# Side-chain changes in a minibinder against an HNH endonuclease

The target was an HNH endonuclease from Pseudomonadota, possibly a single domain of the protein.

Target sequence: MANQITKHRKAAFDRQNGRCCYCGFLMWQDAAEPFAKSHRISVAQARPFQCTAEHLKARQDGGSDGPRNIAAACIRCNRTRHKGKKTPEPMQYQELVQKRLDRGGWVSLPAKTTLKRSNPPDLARLFEL

Starting sequence of the 88-residue minibinder: NKLEEYTDEEIKDELAFFVWLLKEAVEGADADSEDFQKKVYEFFEKESVEEAKKYIRSLAEYYEKNKKLSPEGKEIIEQVYKFLEKVQ

Structure prediction before any mutation:
């Protein structure tokens, strides 16, 4: 089960071109240090961009571990989405995250960074939502 | 050009995530990190934003006084203080 979740996360990471399904920033999978060096940020600044397995329907709500229910999300987005008893719907949460980013919050990056968000993936298309 | 203010809930979300970052950088990742994060969010949900600010400031000060800090740990503490100043 754990190996299958990791397999599905890696597949989702690839389908998403290495970008978080919510914030649209690139993520790292195995080591923060090369990612940090590549993007001219510190290791501390890279920590929020760790790739995690994102259950689109939360486990607490009966969501499966199957590949259609597992997206790739950075740890910043994943931890906040699953913080409470009610988990927001994926597309509503994507909109919330994008609004927070537009206001200059959610992540903090130095001006020199090459790390930039792209338009987030179309969750409905990629995961048939 | 109009600047949008953070709501109290948004501030508490940011502070809760900072608690996780700080704990992981100072104490390292462990099997309980996700459970710890949920407990912090649950605590902050019940508390005012001012209590959440006091909590993370106390945690940062505790780590500064009682732990040997890596460069990463020191940087996260500075990020915490900068955020607290920003949302003061």
């Amino acid at each position: 089960m754990a190996n299958q979740i990791t397999k599905h996360r890696k597949a989702a990471f690839d389908r998403q071109n290495g970008r978080c399904c919510y914030c649209g920033f690139l993520m790292w999978q195995d080591a923060a240090e090369p990612f940090a060096k590549s993007h001219r940020i510190s290791v501390a600044q890279a920590r929020p961009f760790q790739c995690t397995a994102e259950h689109l329907k939360a486990r607490q709500d009966g969501g499966s571990d199957g590949p259609r229910n597992i997206a790739a999300a950075c740890i910043r987005c994943n931890r906040t989405r699953h913080k409470g008893k009610k988990t927001p719907e994926p597309m509503q949460y994507q909109e919330l995250v994008q609004k927070r980013l537009d206001r200059g919050g959610w992540v903090s990056l130095p001006a020199k960074t090459t790390l930039k968000r792209s338009n987030p993936p179309d969750l409905a298309r990629l995961f048939e939502l | 050009n109009k600047l949008e203010e953070y709501t109290d809930e948004e501030i508490k979300d940011e502070l809760a995530f900072f608690v996780w970052l700080l704990k992981e950088a100072v104490e390292g990742a462990d099997a309980d990190s996700e459970d710890f994060q949920k407990k912090v969010y649950e605590f902050f949900e019940k508390e005012s934003v001012e209590e959440a600010k006091k909590y993370i400031r106390s945690l940062a000060e505790y780590y500064e006084k009682n732990k040997k800090l890596s460069p990463e740990g020191k940087e996260i503490i500075e990020q915490v203080y900068k955020f607290l100043e920003k949302v003061q």

The target site comprised a stretch from Ser42 to Pro48, a region bearing Ile75, Arg76, Arg79, Thr80 and Lys83, and a patch around Arg100 and Arg103. The binder met it with its N-terminal loop and helices 1, 2 and 4. All structures and outcomes were computed from models of the interface, not measured. Each design was built on and compared with the baseline, the best design up to that point.

## 1. Positions 6 and 79

Binder tyrosine 6, which lay against target Gly105, was changed to glutamine, and glutamine 79, which grazed target Ala44 and Gln45, to leucine. Predicted binding was stronger than the baseline's, and both changes were carried forward. Each new residue made only glancing contact, and binder Glu14 lost its salt bridge to target Arg76, so the contacts did not explain the gain.

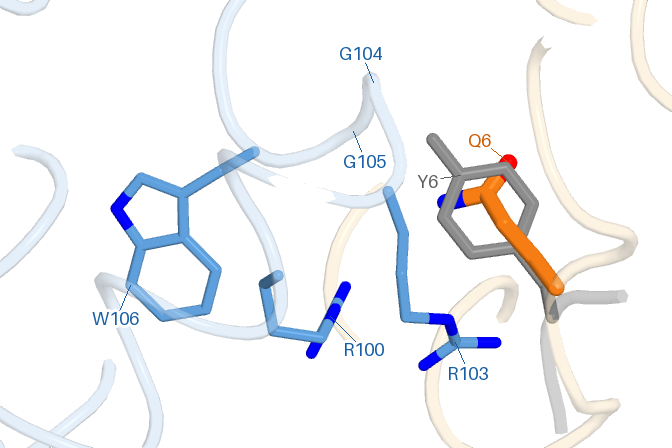
Tyrosine 6 (gray, old) to glutamine (orange, new), with target Arg100, Arg103 and Gly105 in blue. In every panel, a dashed line is a polar contact in that particular model; some don't hold up in repeat predictions, and the text doesn't count them.

## 2. Positions 4, 14, 72 and 75

Binder glutamate 4 was changed to arginine, glutamate 14 to tyrosine, glutamate 72 to lysine and glutamate 75 to tyrosine. The first three had formed salt bridges with target Arg103, Arg100 and Arg47, respectively, and the fourth a hydrogen bond with target Ser42. According to the model, these changes likely diminished binding greatly, and they were discarded. No reliable binding arrangement emerged, plausibly because acids were removed and positive charges added opposite a basic surface.

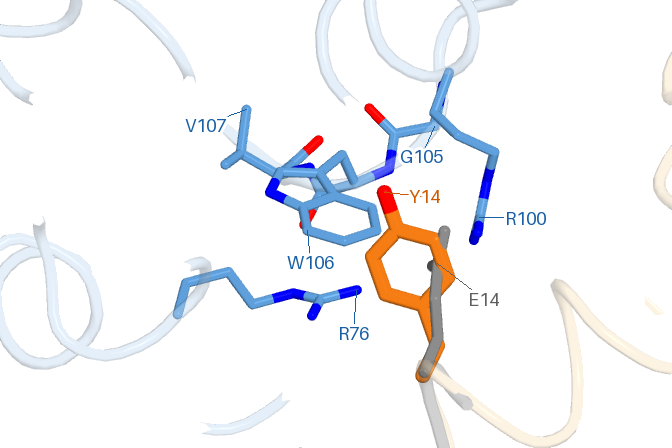
Glutamate 14 to tyrosine, overlaid on the earlier pose, with target Arg76, Arg100 and Trp106.

## 3. Position 34

Glutamate 34, on binder helix 2 and just within reach of target Arg79, was changed to tryptophan. The variant was predicted to be about as good a binder as the baseline, which was retained. The indole rested against target Arg79 and His82, but this added contact brought no evident benefit.

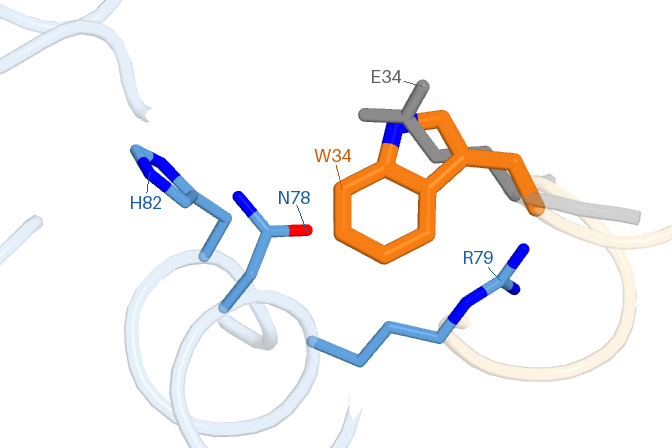
Glutamate 34 to tryptophan, with target Arg79 and His82.

## 4. Position 10

Glutamate 10, on binder helix 1, was changed to leucine. It had formed a salt bridge with target Arg103 and met target Arg100 through packing and a backbone hydrogen bond. The resulting binder was expected to hold the target far less well than the baseline and was dropped. Leucine kept the packing but neither polar interaction, suggesting that hydrophobic contact could not replace a carboxylate beside these arginines.

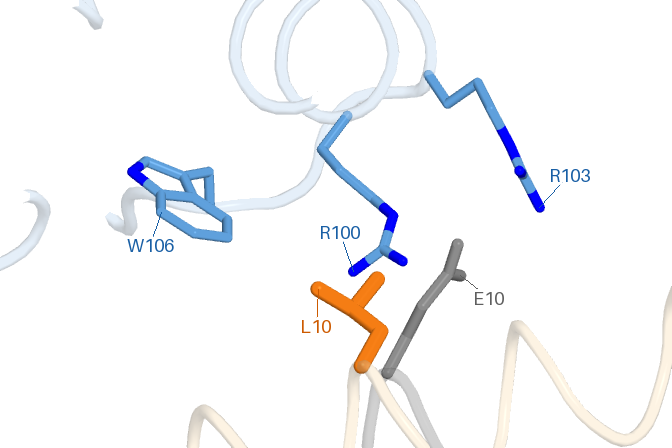
Glutamate 10 to leucine, with target Arg100 and Arg103.

## 5. Position 38

Lysine 38, on binder helix 2 against target Lys83, was changed to arginine. Computed binding was roughly equivalent, and the baseline stood. Arginine made the same contact, consistent with an exchange between long, basic side chains.

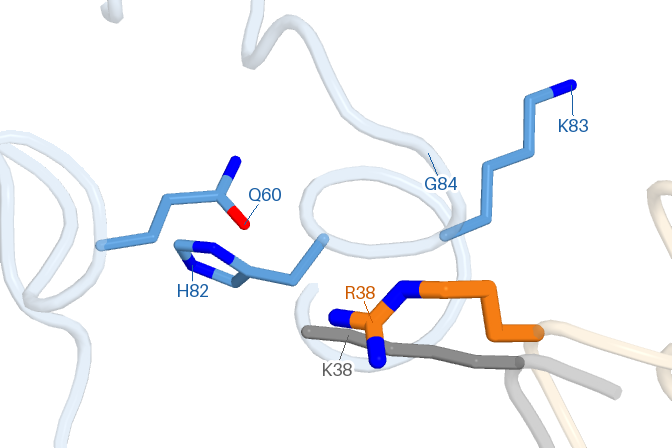
Lysine 38 to arginine, with target His82 and Lys83.

## 6. Position 4

Glutamate 4, a binder loop residue paired with target Arg103, was changed to arginine. The model indicated little or no effect on binding, and the change was not kept. The new side chain found no lasting partner, so the original salt bridge appeared dispensable.

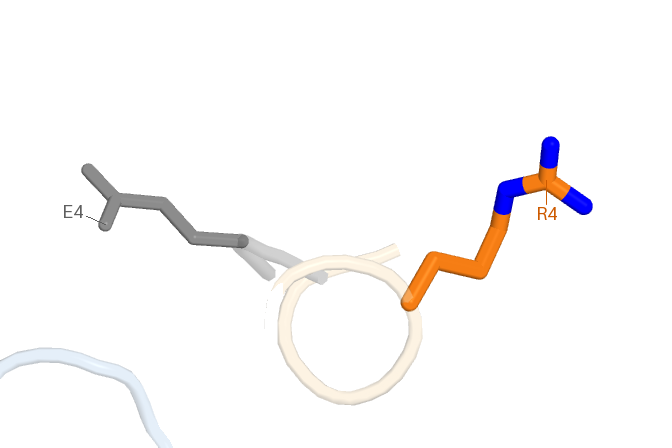
Glutamate 4 to arginine, with the old binder overlaid on the new pose.

## 7. Positions 17, 41, 76 and 78

Binder phenylalanine 17 was changed to histidine, tyrosine 41 to aspartate, isoleucine 76 to glutamine and glutamate 78 to lysine. The phenylalanine had nestled among target Pro48, Ile75, Arg76 and Arg79. The tyrosine had touched target Lys83, the isoleucine target Ala44, and the glutamate nothing consistently. The variant was predicted to be a much weaker binder than the baseline and was set aside.

The binder shifted, losing salt bridges from its Glu10 and Glu72 while its Glu24 gained one with target Arg47. Histidine retained only target Pro48 and Arg76. Reduced hydrophobic packing was a plausible cause, though no single change could be blamed.

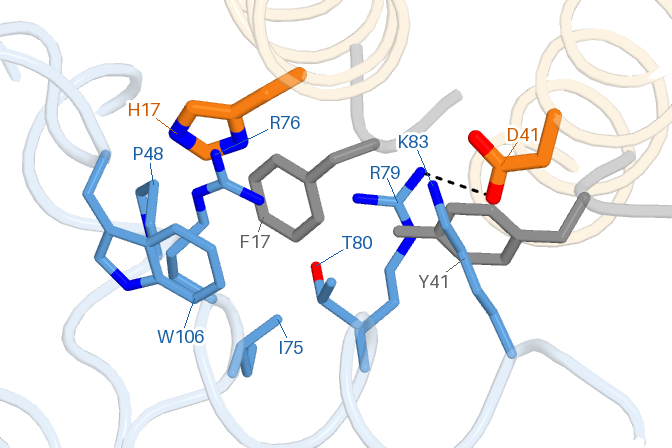
Phenylalanine 17 to histidine and tyrosine 41 to aspartate, with target Pro48, Ile75, Arg76 and Lys83.

## 8. Positions 13 and 75

Binder aspartate 13, salt-bridged to target Lys83, was changed to phenylalanine, and glutamate 75, hydrogen-bonded to target Ser42, to valine. In the model, this binder adhered far worse than the baseline, which remained in place. It could not be positioned reliably, perhaps because neither nonpolar replacement could supply those polar interactions.

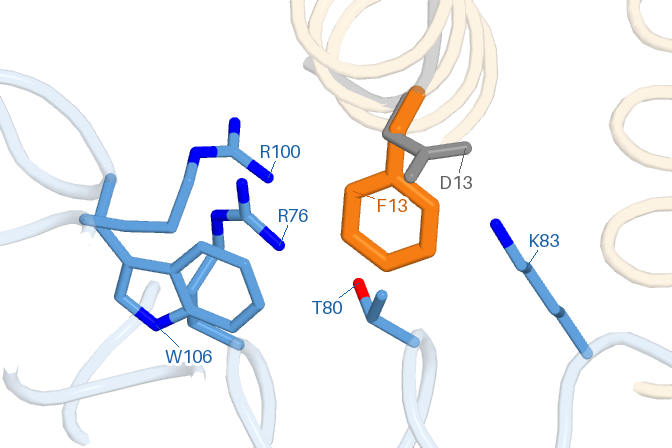
Aspartate 13 to phenylalanine, overlaid on the earlier pose, with target Thr80, Lys83 and Arg100.

## 9. Position 34

Binder glutamate 34, which brushed target Arg79, was changed to isoleucine. Predicted binding was about equal to the baseline's, and glutamate was retained. Isoleucine packed against target Arg79 while binder Phe17 lost that contact. As with tryptophan, the position seemed tolerant of substitution.

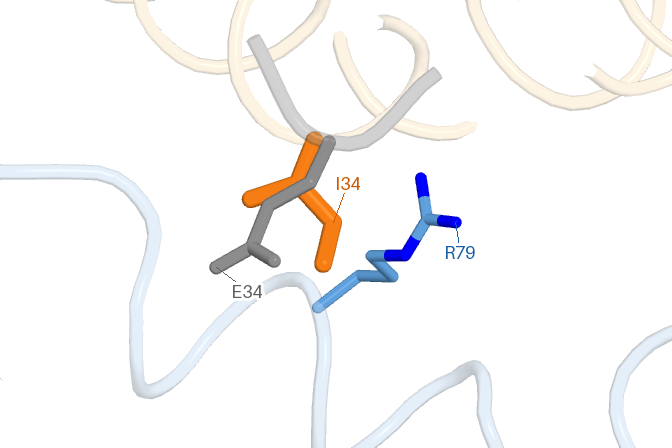
Glutamate 34 to isoleucine, with target Arg79.

## 10. Positions 4, 10, 14 and 34

Binder glutamate 4 was changed to tyrosine, glutamate 10 to glutamine, glutamate 14 to leucine and glutamate 34 to glutamine. The first two had paired with target Arg103, the third had bonded to target Arg100 and the Trp106 backbone, and the fourth had skimmed target Arg79. The model pointed to sharply diminished binding, and none was kept.

Tyrosine lay against target Asp102 and Arg103, and binder Gln10 against target Arg100, while the other two made scant contact. The lost salt bridges on helix 1 probably mattered, since even glutamine, shaped like glutamate, lacks its charge.

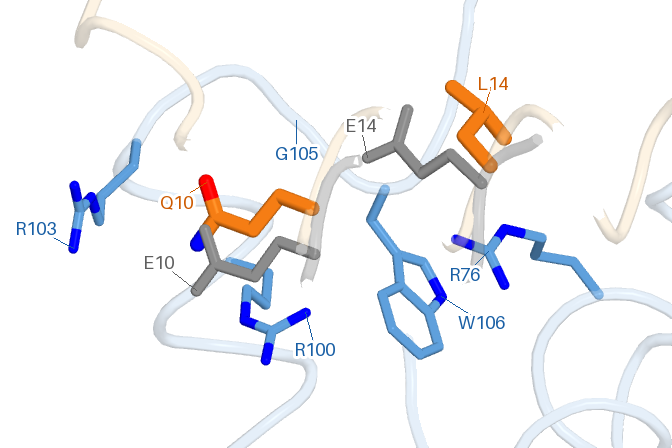
Glutamate 14 to leucine and glutamate 10 to glutamine, with target Arg76, Arg100 and Arg103.

## 11. Positions 3, 10, 17 and 76

Binder leucine 3 was changed to glutamate, glutamate 10 to tryptophan, phenylalanine 17 to aspartate and isoleucine 76 to tyrosine. On the target, the old residues had respectively grazed Arg103 and Gly104, paired with Arg103, covered the patch around Ile75, and touched Ala44. The variant was computed to be far weaker than the baseline and was rejected. No dependable complex was obtained, possibly because charge pairing and hydrophobic packing were disrupted together.

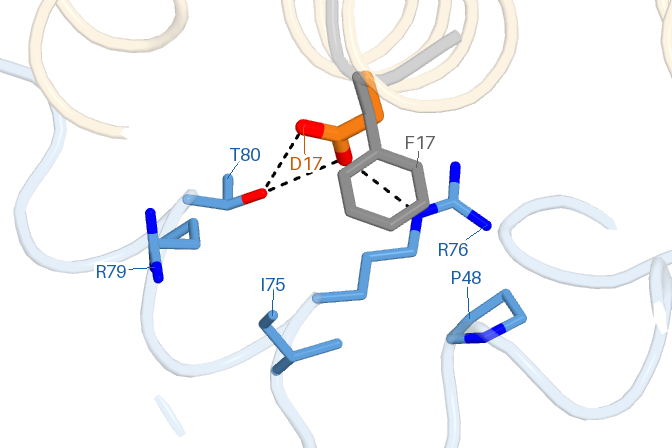
Phenylalanine 17 to aspartate, with target Pro48, Ile75, Arg76 and Arg79.

## 12. Position 72

Glutamate 72, on binder helix 4, was changed to aspartate. It had lain against target Ala44 and formed a salt bridge with target Arg47. This binder was predicted to attach less well than the baseline and was not adopted. Aspartate touched target Val43 and Ala44 but lost the bridge, probably because it was a methylene group too short.

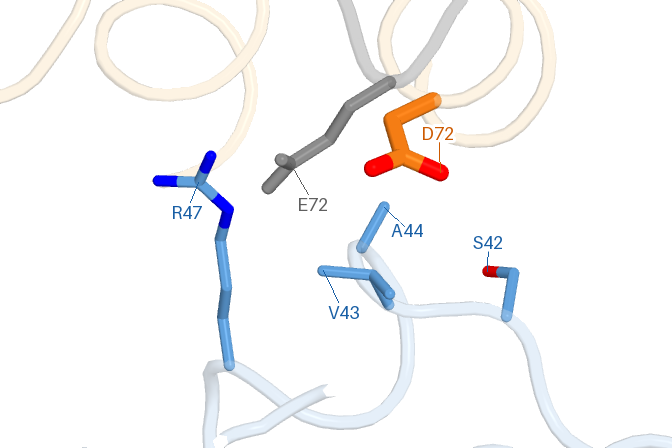
Glutamate 72 to aspartate, with target Val43, Ala44 and Arg47.

## 13. Position 3

Leucine 3, in the binder loop and lightly touching target Arg103 and Gly104, was changed to glutamine. Modelled binding was essentially unchanged, so the baseline stayed. Glutamine made no persistent contact, suggesting that this position contributed little.

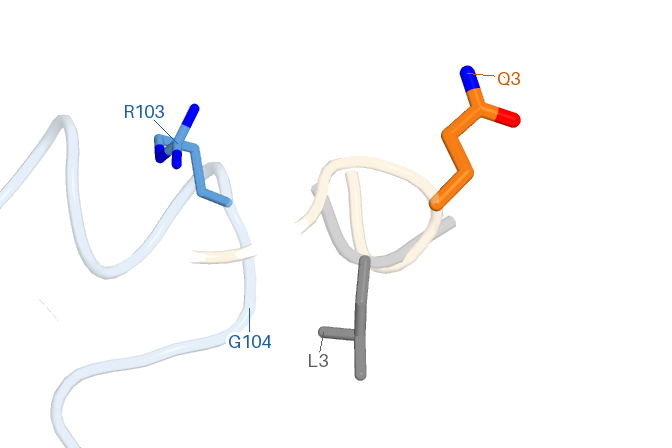
Leucine 3 to glutamine, with target Arg103 and Gly104.

## 14. Positions 75 and 79

On binder helix 4, glutamate 75 was changed to methionine and leucine 79 to alanine. The glutamate had hydrogen-bonded to target Ser42, and the leucine had grazed target Ala44 and Gln45. By the model's account, the pair likely weakened binding substantially, and it was discarded. Methionine touched target Ser42 and Ala44 without the hydrogen bond, alanine made no stable contact, and binder Ile76 lost its packing against target Ala44. Either change could have loosened this helix's hold.

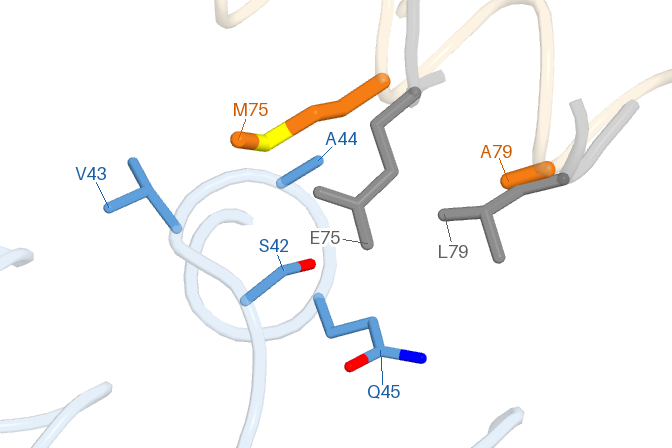
Glutamate 75 to methionine and leucine 79 to alanine, with target Ser42, Ala44 and Gln45.

## 15. Positions 17 and 86

Binder phenylalanine 17, seated among target Pro48, Ile75, Arg76 and Arg79, was changed to serine, and lysine 86, which brushed target Gly104, also to serine. The variant was predicted to be a weaker binder than the baseline and was dropped. Binder Ser17 reached only target Arg76, and binder Ser86 had no regular partner. Loss of the aromatic ring was the likelier cause, although it was not tested alone.

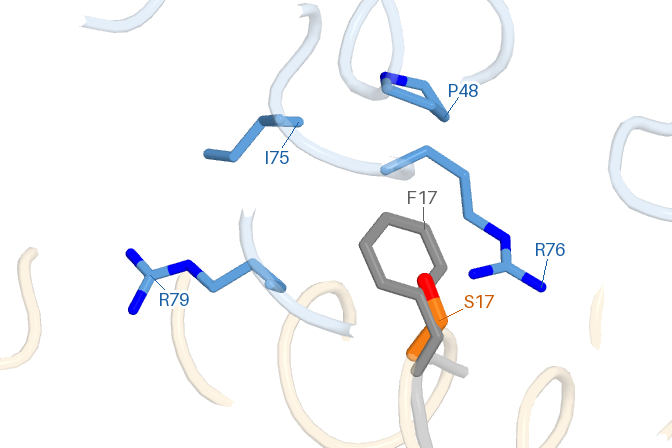
Phenylalanine 17 to serine, with target Pro48, Ile75, Arg76 and Arg79.

## 16. Position 14

Glutamate 14, on binder helix 1, was changed to aspartate. It had formed a salt bridge with target Arg100 and a hydrogen bond to the target Trp106 backbone. This binder was expected to grip the target better than the baseline and replaced it. Aspartate gave up the hydrogen bond but bridged both target Arg76 and Arg100, suggesting that the shorter side chain placed its charge more favorably between them.

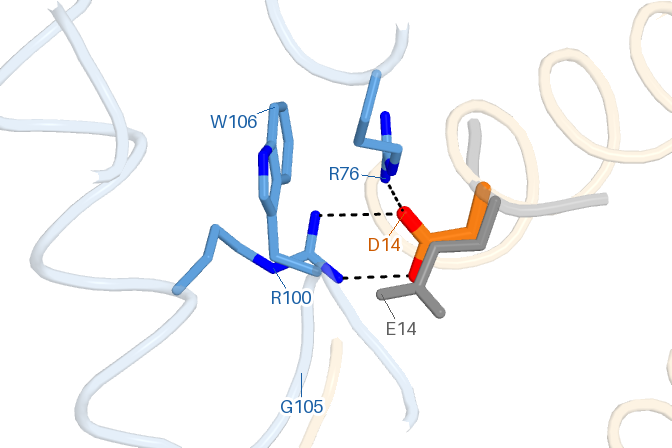
Glutamate 14 to aspartate, with target Arg76, Arg100 and Trp106.

## 17. Positions 6, 20, 37 and 43

Binder glutamine 6 was changed to glutamate, tryptophan 20 to serine, glutamine 37 to tyrosine and phenylalanine 43 to lysine. In the updated baseline, the first had hydrogen-bonded to target Arg100, the second had covered target Ile75 and Arg79, and the others had lacked stable target contacts. Predicted binding was stronger, and all four changes were kept.

Binder Glu6 formed salt bridges with target Arg100 and Arg103. Target Arg79 gained a hydrogen bond from binder Ser20, packing from binder Tyr37 and a salt bridge from binder Glu24. Binder Lys43 found no consistent partner. Added charge pairing and closer enclosure of target Arg79 may both have helped, but the contributions were not separated.

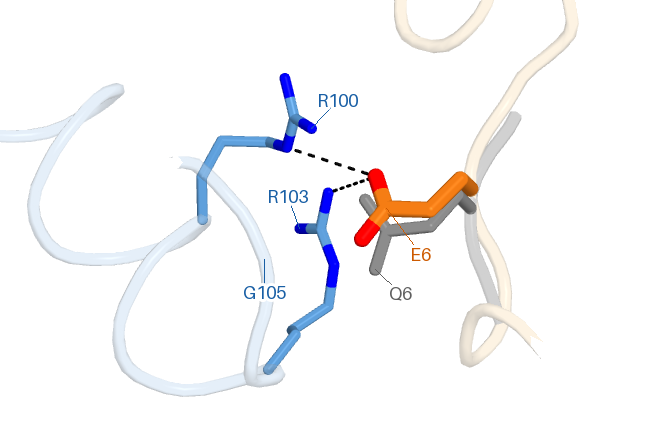
Glutamine 6 to glutamate, with target Arg100 and Arg103.

## The best design and the target's preferences

Design 17 was the best overall and was predicted to bind far better than the starting design. It differed from the start at binder Glu6, Asp14, Ser20, Tyr37, Lys43 and Leu79.

Final sequence: NKLEEETDEEIKDDLAFFVSLLKEAVEGADADSEDFYKKVYEKFEKESVEEAKKYIRSLAEYYEKNKKLSPEGKEIIELVYKFLEKVQ

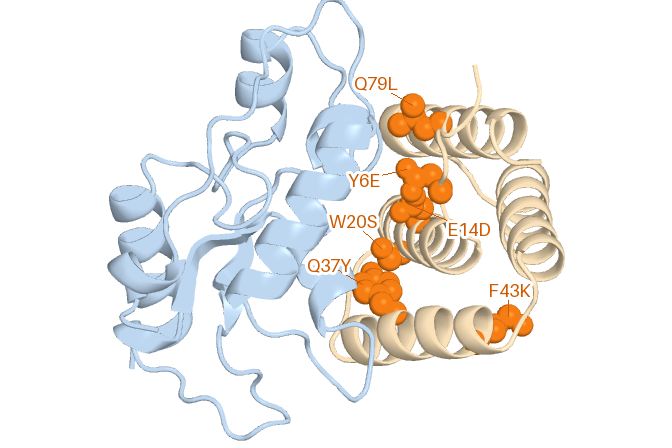
The final complex, with the target pale blue, the binder pale orange and side chains differing from the start as orange spheres.

The predictions favored acidic binder residues facing the target's basic ones: Glu6 and Glu10 at target Arg100 and Arg103, Asp13 at target Lys83, Asp14 between target Arg76 and Arg100, and Glu72 at target Arg47. Single changes supported positions 10, 14 and 72 most directly. Length mattered as well as charge, with aspartate preferred at 14 and glutamate at 72.

Combined changes suggested keeping the ring of binder Phe17 against target Pro48 and Ile75, binder Glu75 bonded to target Ser42, and hydrophobic binder Ile76 and Leu79 over target Ala44. In the best model, binder Ser20, Glu24, Tyr37 and Tyr41 surrounded target Arg79 with polar and aromatic groups. Binder positions 3, 4, 34 and 38 tolerated the single changes tried, without gain. The predictions disfavored removing the acids paired along helix 1, shortening binder Glu72, and combinations that replaced binder Phe17 with a smaller, polar residue or stripped the carboxylate from binder position 75.